# Binder design notes: a 90-residue minibinder against a bacterial transporter protein

The target is a phosphotransferase/anion transporter from Bacillota; the sequence may cover only one domain of it.

Target sequence: MSELFAKEHIKLNLDLKDKDAYLRYIAQLALELGIGKEAQGVYEGLVKRENEFATNLGGGIAIPHTKSEHILKPAVLVLKPRREVAWGDGGEEGVRVIIGILSRNEQGGNAHLELLASLARKLIDGVFKKILVTSGSEEEIFFLVEQALYS

Starting design: MNNEKFIKILKEVGFKDKRQEVSLRVLVISHYDLSDKDYKKVIKIFLKKVLGIDDDELVEKIFEVFSKLPKLSEEKLAEGLKEIKKRFGQ

Computed backbone of the complex, before any changes:
């Protein structure tokens, strides 16, 4: 798992209880894929970041992210809940796509932020966003997101 | 200030270009344990890549508003966003 984004980073049709369950899922998946060295530390980093300012972008998309010593290599994960998930303080639009962004905690690194910027550029594209939100195809989502990350 | 209140005020100020609105939402949530210098660089790159804007005064204004965001009153946030909107040419 040296790749930033791979097909096994995509998990569709999830039906977890709430935002916290999805953050825990991201952390556990990171451990299973060799991205994180332990799930609890990754989870705590995600929670700490969310508590600062919830990562709900609107349009059904959240981008939970963390820069942590518990991350061994950078990665993007895409989770699609079966049902909308509350993400924030209760007034925000429900989330249908969760894009987890995990980065190593290293000095002088702007790579995490350039990753966020590249992805955000595509997320304002109405066609890209519509396909991402509505697609049930792992292959389609993989090609969409890979293009956004490497272009 | 929290994300719910930020979104409410952002919509009340009313950015005509959705790309501008989404860009500001991303920039708010992109502030994560960065030095002032690094965050200004992020803002500059984002404005250029996403909006095609190369305007250092706009970078500074966005930085001033968003680096203080947790501590801003709703009134001060609205004032800052209106100044940003004006700089976008609206």
């Amino acid at each position: 798992m040296s790749e930033l984004f791979a097909k096994e980073h995509i998990k569709l049709n999830l039906d977890l209880k709430d935002k916290d369950a999805y953050l825990r899922y991201i952390a556990q998946l990171a451990l299973e894929l060799g991205i994180g060295k332990e799930a609890q530390g990754v989870y705590e980093g995600l929670v700490k970041r969310e508590n600062e300012f919830a990562t709900n972008l609107g349009g059904g998309i959240a981008i939970p992210h963390t820069k942590s010593e518990h991350i061994l290599k950078p990665a993007v994960l895409v989770l699609k809940p079966r049902r909308e998930v509350a993400w924030g303080d209760g007034g925000e639009e429900g989330v249908r796509v969760i894009i987890g962004i995990l980065s190593r905690n290293e000095q002088g690194g702007n790579a995490h932020l350039e990753l966020l910027a590249s992805l955000a550029r595509k997320l304002i594209d109405g066609v890209f966003k519509k396909i991402l939100v509505t697609s049930g195809s792992e292959e389609e989502i993989f090609f969409l997101v890979e293009q956004a990350l490497y272009s | 200030m929290n994300n719910e209140k930020f979104i409410k005020i952002l919509k009340e100020v009313g950015f005509k270009d959705k790309r501008q609105e989404v860009s500001l939402r991303v920039l708010v949530i992109s502030h994560y344990d960065l030095s002032d210098k690094d965050y200004k660089k992020v803002i500059k790159i984002f404005l250029k890549k996403v909006l095609g804007i190369d305007d250092d005064e706009l970078v500074e204004k966005i930085f001033e508003v968003f680096s203080k965001l947790p501590k801003l009153s709703e009134e001060k946030l609205a004032e800052g966003l209106k100044e940003i909107k004006k700089r976008f040419g609206q």

Every structure and every change in binding described here is computed; none has been measured.

## Helix 2 against the Phe53 loop and Ile124

The first step makes one mutation to the starting design, Ile29Ala. The variant's affinity for the target is estimated to be lower than that of the starting design, which stays the current lead. Ile29 sits on binder helix 2, where it packs against the target's Phe53, Thr55 and Ile63, while its backbone hydrogen-bonds to the target's Arg49. With alanine, the model settles on no reliable placement, so the new contacts cannot be read. The likely reason is size: alanine offers much less nonpolar surface to this largely hydrophobic patch.

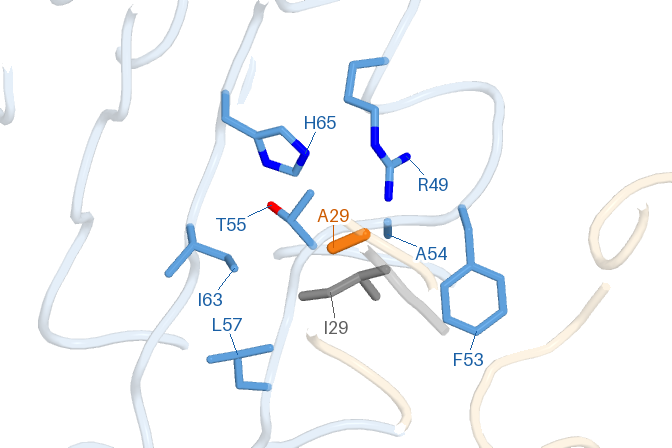
Close-up of Ile29Ala, with the old side chain in gray, the new one in orange and the target's Arg49, Phe53, Ala54, Thr55, Leu57, Ile63 and His65 in blue. Only one of the repeated predictions is pictured each time, with dashes for its possible hydrogen bonds; only those that persist from model to model count as bonds in the text.

The next step combines Arg25Ala + Ile29Val + Tyr32Phe + Lys49Glu. The combination is predicted to be unfavorable for binding, and the current lead is unchanged. In the lead, the Arg25 side chain hydrogen-bonds to the backbone of the target's Leu57 and packs on that residue. Tyr32 packs on the target's Arg49, and the backbone of Lys49, on binder helix 3, hydrogen-bonds to the target's Arg121. The variant's pose is too uncertain to show what replaces these contacts. Alanine at 25 cannot make the arginine's side-chain hydrogen bond, which may contribute, but the four mutations are not separated.

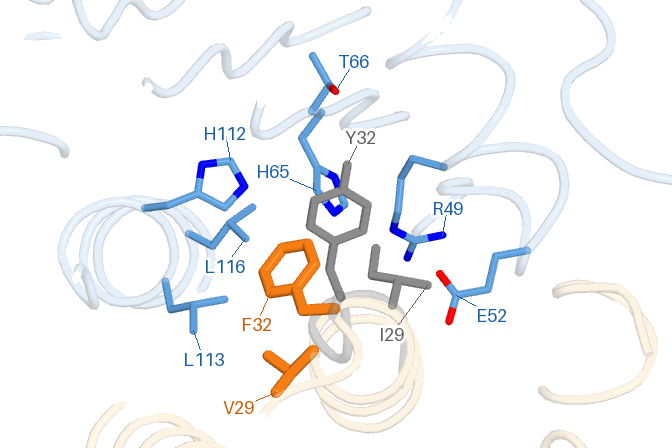
Close-up of Tyr32Phe and Ile29Val, with the variant laid onto the earlier design's pose and the target's Arg49, Glu52, His65, Thr66, His112, Leu113 and Leu116 drawn.

Arg19Met is tried alone, near the start of helix 2. Binding with Arg19Met is predicted to worsen, so arginine stays. In the lead, Arg19 packs on the target's Ile124. The variant again lacks a dependable pose. Methionine is also able to pack against isoleucine, so the known contact does not explain the loss.

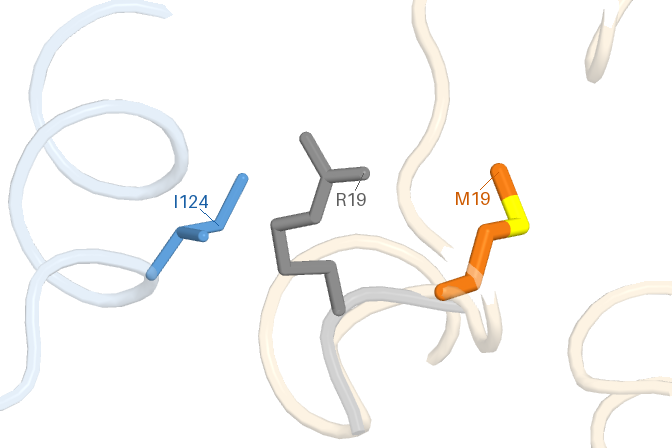
Close-up of Arg19Met beside the target's Ile124.

## Helix 1 beside Phe53 and Glu92

Asn3Leu changes the start of binder helix 1. The variant's affinity for the target is estimated to be lower than that of the current lead, which is kept. Asn3 packs on the target's Phe53 and hydrogen-bonds to the target's Glu92. The leucine variant has no pose clear enough to compare. Leucine could still offer nonpolar surface to Phe53, but its side chain cannot hydrogen-bond, which probably matters next to a charged glutamate.

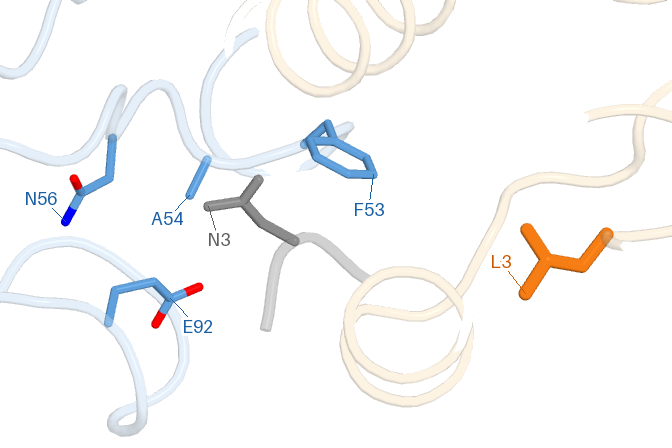
Close-up of Asn3Leu, with the variant laid onto the earlier design's pose and the target's Phe53, Ala54, Asn56 and Glu92 drawn.

## Helix 2 between the target's loops and helices

Ser30Phe returns to binder helix 2. The mutation is predicted to be strongly favorable for binding, and the variant becomes the current lead. Ser30 lies near the target's Arg49, Leu113 and Leu116 but makes little of them. Phe30 packs on Leu116. Elsewhere, the binder's Glu4 now packs on the target's Asp89, while Tyr32 loses Arg49 and Phe46 loses Ala117. The gain outweighs those losses, plausibly because a large aromatic ring buries nonpolar surface that serine leaves unused.

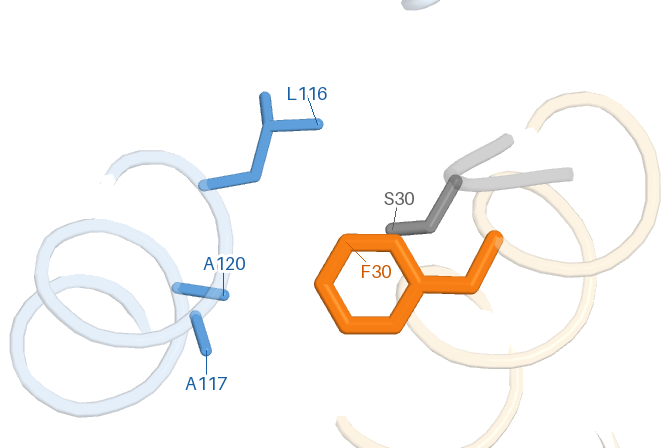
Close-up of Ser30Phe, with the target's Leu116, Ala117 and Ala120 drawn.

Phe6Ile + Ser23Asn + Arg25Ile + Ile29His are then made together on the new lead. Binding with this set is predicted to worsen, and the set is dropped. Ile6 still packs on the target's Phe53, and Asn23 gains packing on Ile124. His29 keeps its neighbors Phe53 and Thr55 and adds a side-chain hydrogen bond to Arg49. Ile25, however, has only slight contact with Leu57, where Arg25 had hydrogen-bonded to the backbone of the target's Asn56 and Leu57. Losing those polar contacts is a plausible cause, though the set does not isolate it.

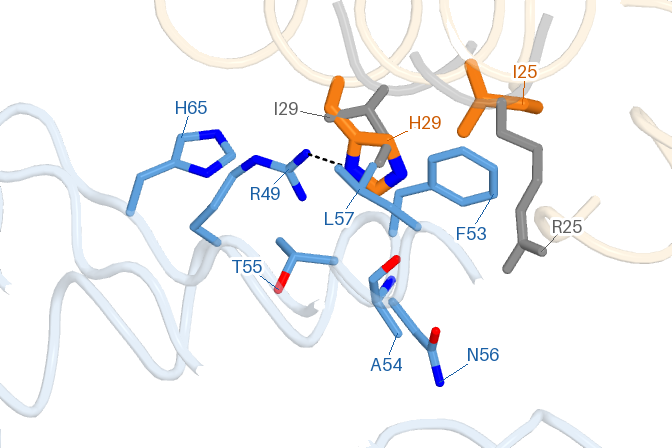
Close-up of Ile29His and Arg25Ile, with the target's Arg49, Phe53, Ala54, Thr55, Asn56, Leu57 and His65 drawn.

Val22Gln is a single mutation on helix 2. The variant's affinity for the target is estimated to be higher than that of the current lead, and it takes over as lead. Both valine and glutamine pack on the target's Ile124, so the direct contact hardly changes. Around it, the binder's Lys11 and Arg25 form salt bridges with the target's Glu93, Val26 reaches Ile124, and Arg25 gives up its packing on Leu57. The new charge pairs may help, but the contact at position 22 does not itself account for the gain.

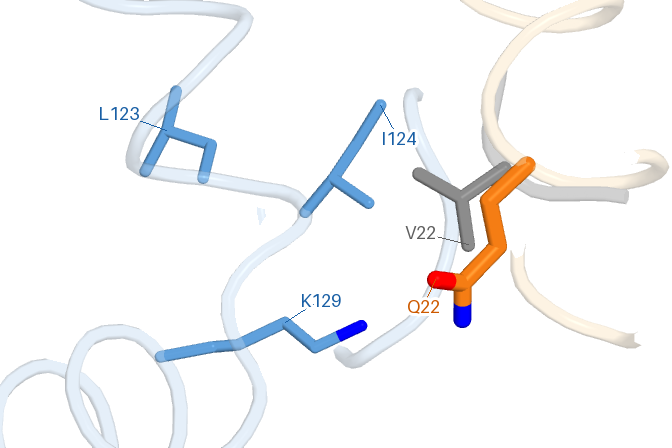
Close-up of Val22Gln, with the target's Leu123, Ile124 and Lys129 drawn.

Tyr32Asn tests the far end of helix 2. The mutation is predicted to be neutral for binding, and the current lead stays in place. Tyr32 packs on the target's Glu52 and Phe53 in this lead, whereas Asn32 keeps no lasting contact with the target. Phe30 gains packing on the target's Ile63, and the salt bridge between Lys11 and Glu93 disappears. The tyrosine's own contacts therefore seem to contribute little here.

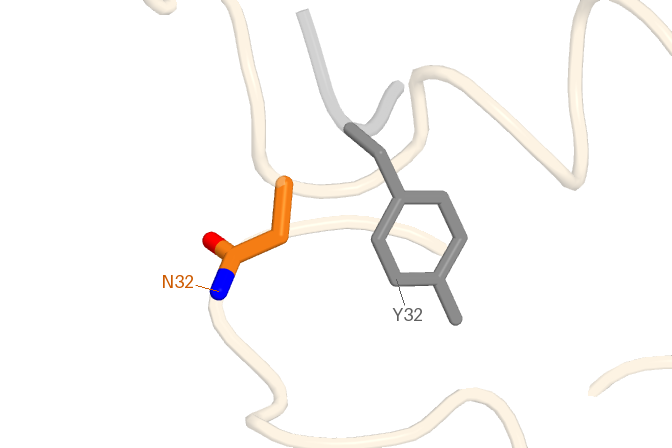
Close-up of Tyr32Asn, with the old binder laid onto the new pose; no target residue is close enough to be drawn.

## Charges and rings across helices 1 to 3

Glu4Lys + Glu12Lys + Tyr32Phe + Phe46Leu spans three binder helices. Binding with the four mutations is predicted to hold at about the same level, and they are not carried forward. Glu4 packs on the target's Asp89; Lys4 instead hydrogen-bonds to the backbone of Gly90. Position 12 has no steady contact either way. Phe32 packs on Arg49 as well as Glu52 and Phe53, and Leu46 still packs on Ala120 and Ile124, adding Arg121. Both salt bridges to Glu93 are lost, so gains and losses may offset each other.

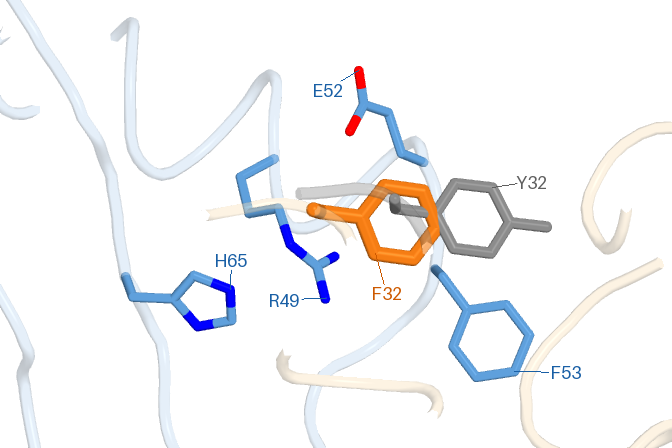
Close-up of Tyr32Phe, with the target's Arg49, Glu52, Phe53 and His65 drawn.

Asn3Leu + Glu4Asp + Val28Phe + Asp33Glu come next. The variant's affinity for the target is estimated to be far lower than that of the current lead, which remains. In the lead, Asn3 hydrogen-bonds to the backbone of the target's Ala54 and Asn56, Val28 packs on Phe53, and Asp33 forms a salt bridge with Arg49 and a hydrogen bond with His65. The variant's placement cannot be trusted, so the fate of these contacts is unknown. Leucine at position 3 cannot replace the asparagine's side-chain hydrogen bonds, but the size of the drop cannot be assigned to any one mutation.

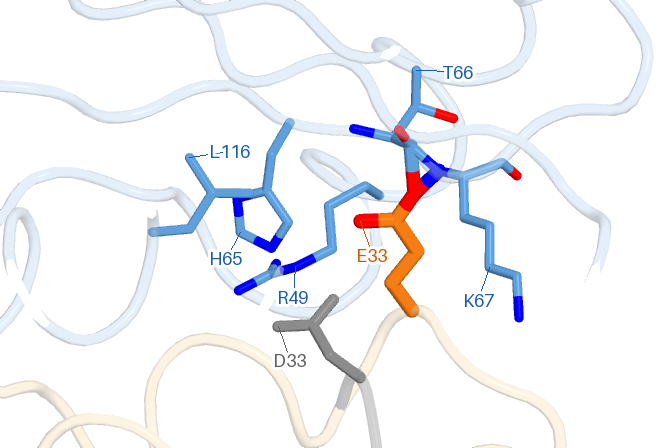
Close-up of Asp33Glu, with the target's Arg49, His65, Thr66, Lys67 and Leu116 drawn.

Asp33Asn takes position 33 alone. The mutation is predicted to be unfavorable for binding, and aspartate stays in the lead. Asn33 still packs on the target's His65, but the salt bridge with Arg49 and the hydrogen bond with His65 are gone. Asparagine is similar in size but carries no charge, so the lost attraction to Arg49 is the likeliest reason.

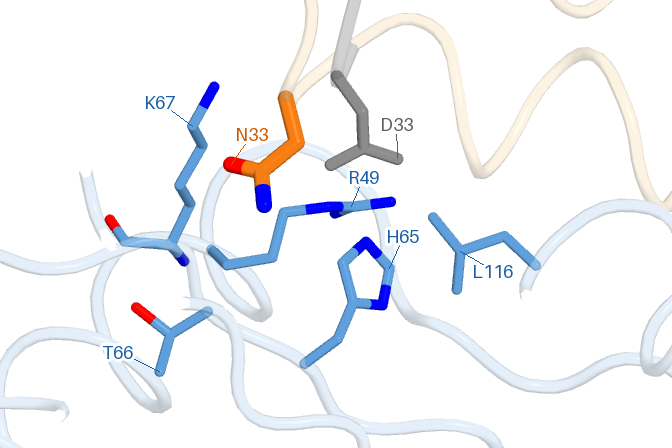
Close-up of Asp33Asn, with the target's Arg49, His65, Thr66, Lys67 and Leu116 drawn.

## From the N-terminal loop to helix 3

Asn2Thr + Val28Ala + Tyr32Phe + Val42Leu are combined. Binding with this combination is predicted to improve, and it becomes the current lead. Thr2 packs on the target's Asp89, where Asn2 had only weak contact with Phe53. Ala28 still packs on Phe53, and Phe32 adds Arg49 to its neighbors. On binder helix 3, Leu42 packs on Ala117 instead of Leu113. Ile29 also gains Ile63, and Val26 gains Leu57. The wider nonpolar contact may explain the gain, but no single mutation can claim it.

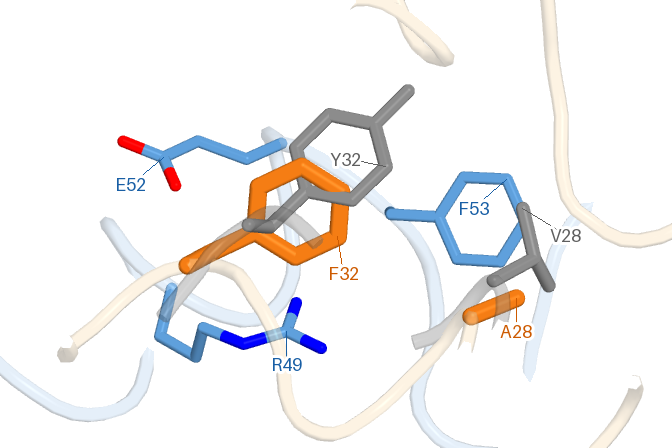
Close-up of Tyr32Phe and Val28Ala, with the target's Arg49, Glu52 and Phe53 drawn.

Glu4Lys + Val50Ser + Leu51Phe are made on that lead. The variant's affinity for the target is estimated to be higher than that of the current lead, so it becomes the new one. Glu4 sits close to the target's Glu92, a pairing of like charges; Lys4 removes it and hydrogen-bonds to the backbone of Gly90. Ser50 gives up Val50's packing on Arg121, while Phe51 packs on Ile124, which Leu51 did not reach. The binder's Lys41 and Lys49 also gain hydrogen bonds to Asn110 and Ser118. Relief of the charge clash is a plausible help, but the three mutations remain unseparated.

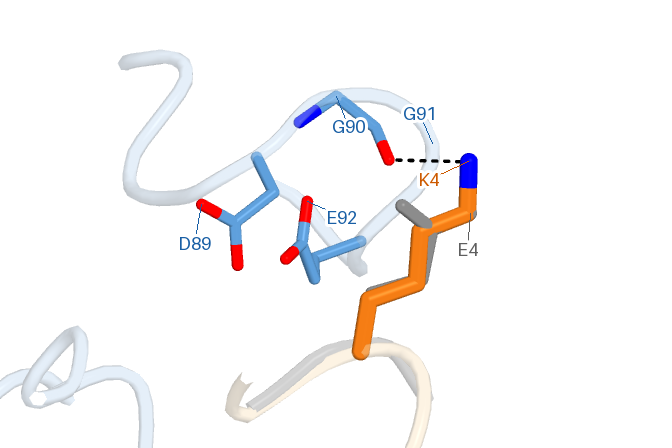
Close-up of Glu4Lys, with the target's Asp89, Gly90, Gly91 and Glu92 drawn.

Asn3Lys + Gln22Val + Leu34Tyr follow. The combination is predicted to be unfavorable for binding, and the lead is retained. Lys3 keeps the asparagine's contacts and adds a salt bridge with the target's Glu92. Tyr34 packs on His112, Leu113 and Leu116 and hydrogen-bonds to His112. Val22 still packs on Ile124 but cannot make Gln22's hydrogen bond to Lys129, a possible cause. Thr2, Lys4 and Val26 also lose contacts with Asp89, Gly90 and Ala120, so the blame stays shared.

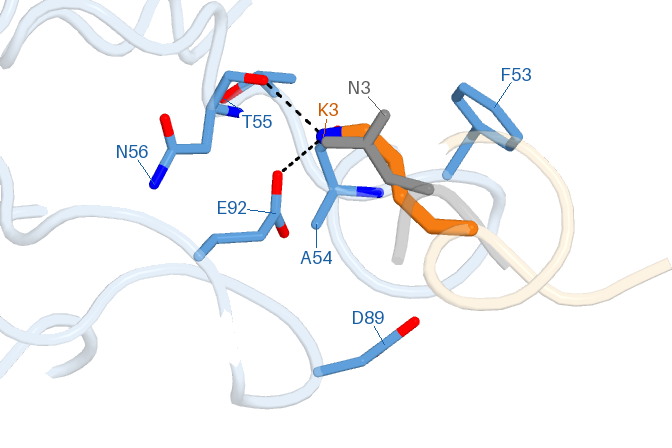
Close-up of Asn3Lys, with the target's Phe53, Ala54, Thr55, Asn56, Asp89 and Glu92 drawn.

## Helix 4 at Phe53

Leu69Ile is tried alone on binder helix 4. Binding with Leu69Ile is predicted to hold at about the same level, and the lead keeps leucine. Both side chains pack on the target's Phe53. They are nonpolar and equal in atom count, which fits the small effect.

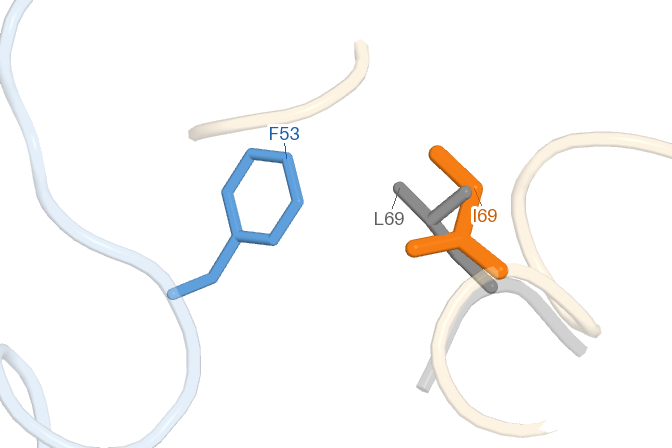
Close-up of Leu69Ile beside the target's Phe53.

## The best design

The overall best is the variant carrying Glu4Lys + Val50Ser + Leu51Phe on top of the earlier accepted mutations: Ser30Phe, Val22Gln, and Asn2Thr + Val28Ala + Tyr32Phe + Val42Leu. Its predicted binding is far better than the starting design's, and its interface is modelled with confidence.

Final design: MTNKKFIKILKEVGFKDKRQEQSLRVLAIFHFDLSDKDYKKLIKIFLKKSFGIDDDELVEKIFEVFSKLPKLSEEKLAEGLKEIKKRFGQ

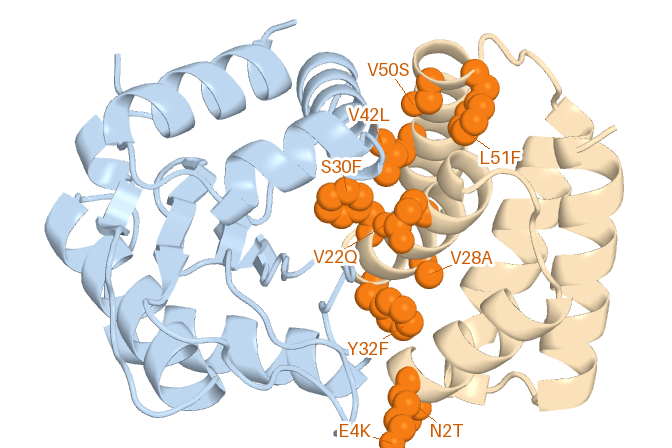
The whole final complex, with the target in pale blue, the binder in pale orange and the side chains that differ from the start as orange spheres.

## What this target wants from a binder

The predictions favor a nonpolar core on binder helix 2. Position 30 wants a large aromatic side chain: phenylalanine in place of serine brings a large predicted gain on its own. Position 29 favors isoleucine; alanine alone is worse, while valine and histidine appear only in losing combinations. Position 32 is tolerant, since asparagine is neutral and phenylalanine appears in combinations with different outcomes.

Polar groups matter around that core. Asp33 is worth keeping, because removing its charge alone weakens predicted binding, even though the final model shows it only packing on His65. Asn3 is better than leucine beside Phe53 and Glu92; lysine there remains unresolved. Arg19 is preferred over methionine for reasons the contacts do not show. Arg25 reaches the Leu57 backbone, and both combinations that remove it do worse. Glutamine is favored over valine at position 22, near Ile124 and Lys129.

At position 4, lysine suits the acidic surroundings of Asp89 and Glu92, although its separate effect is untested. On helix 3, leucine at 42 and phenylalanine at 51 supply nonpolar contact with Ala117 and Ile124, again with shared credit. At position 69, leucine and isoleucine serve equally well against Phe53. The main things to avoid are shrinking the nonpolar side chain at 29, stripping polar groups from positions 3 and 33, and placing negative charge near Glu92, the last being an inference rather than an isolated result.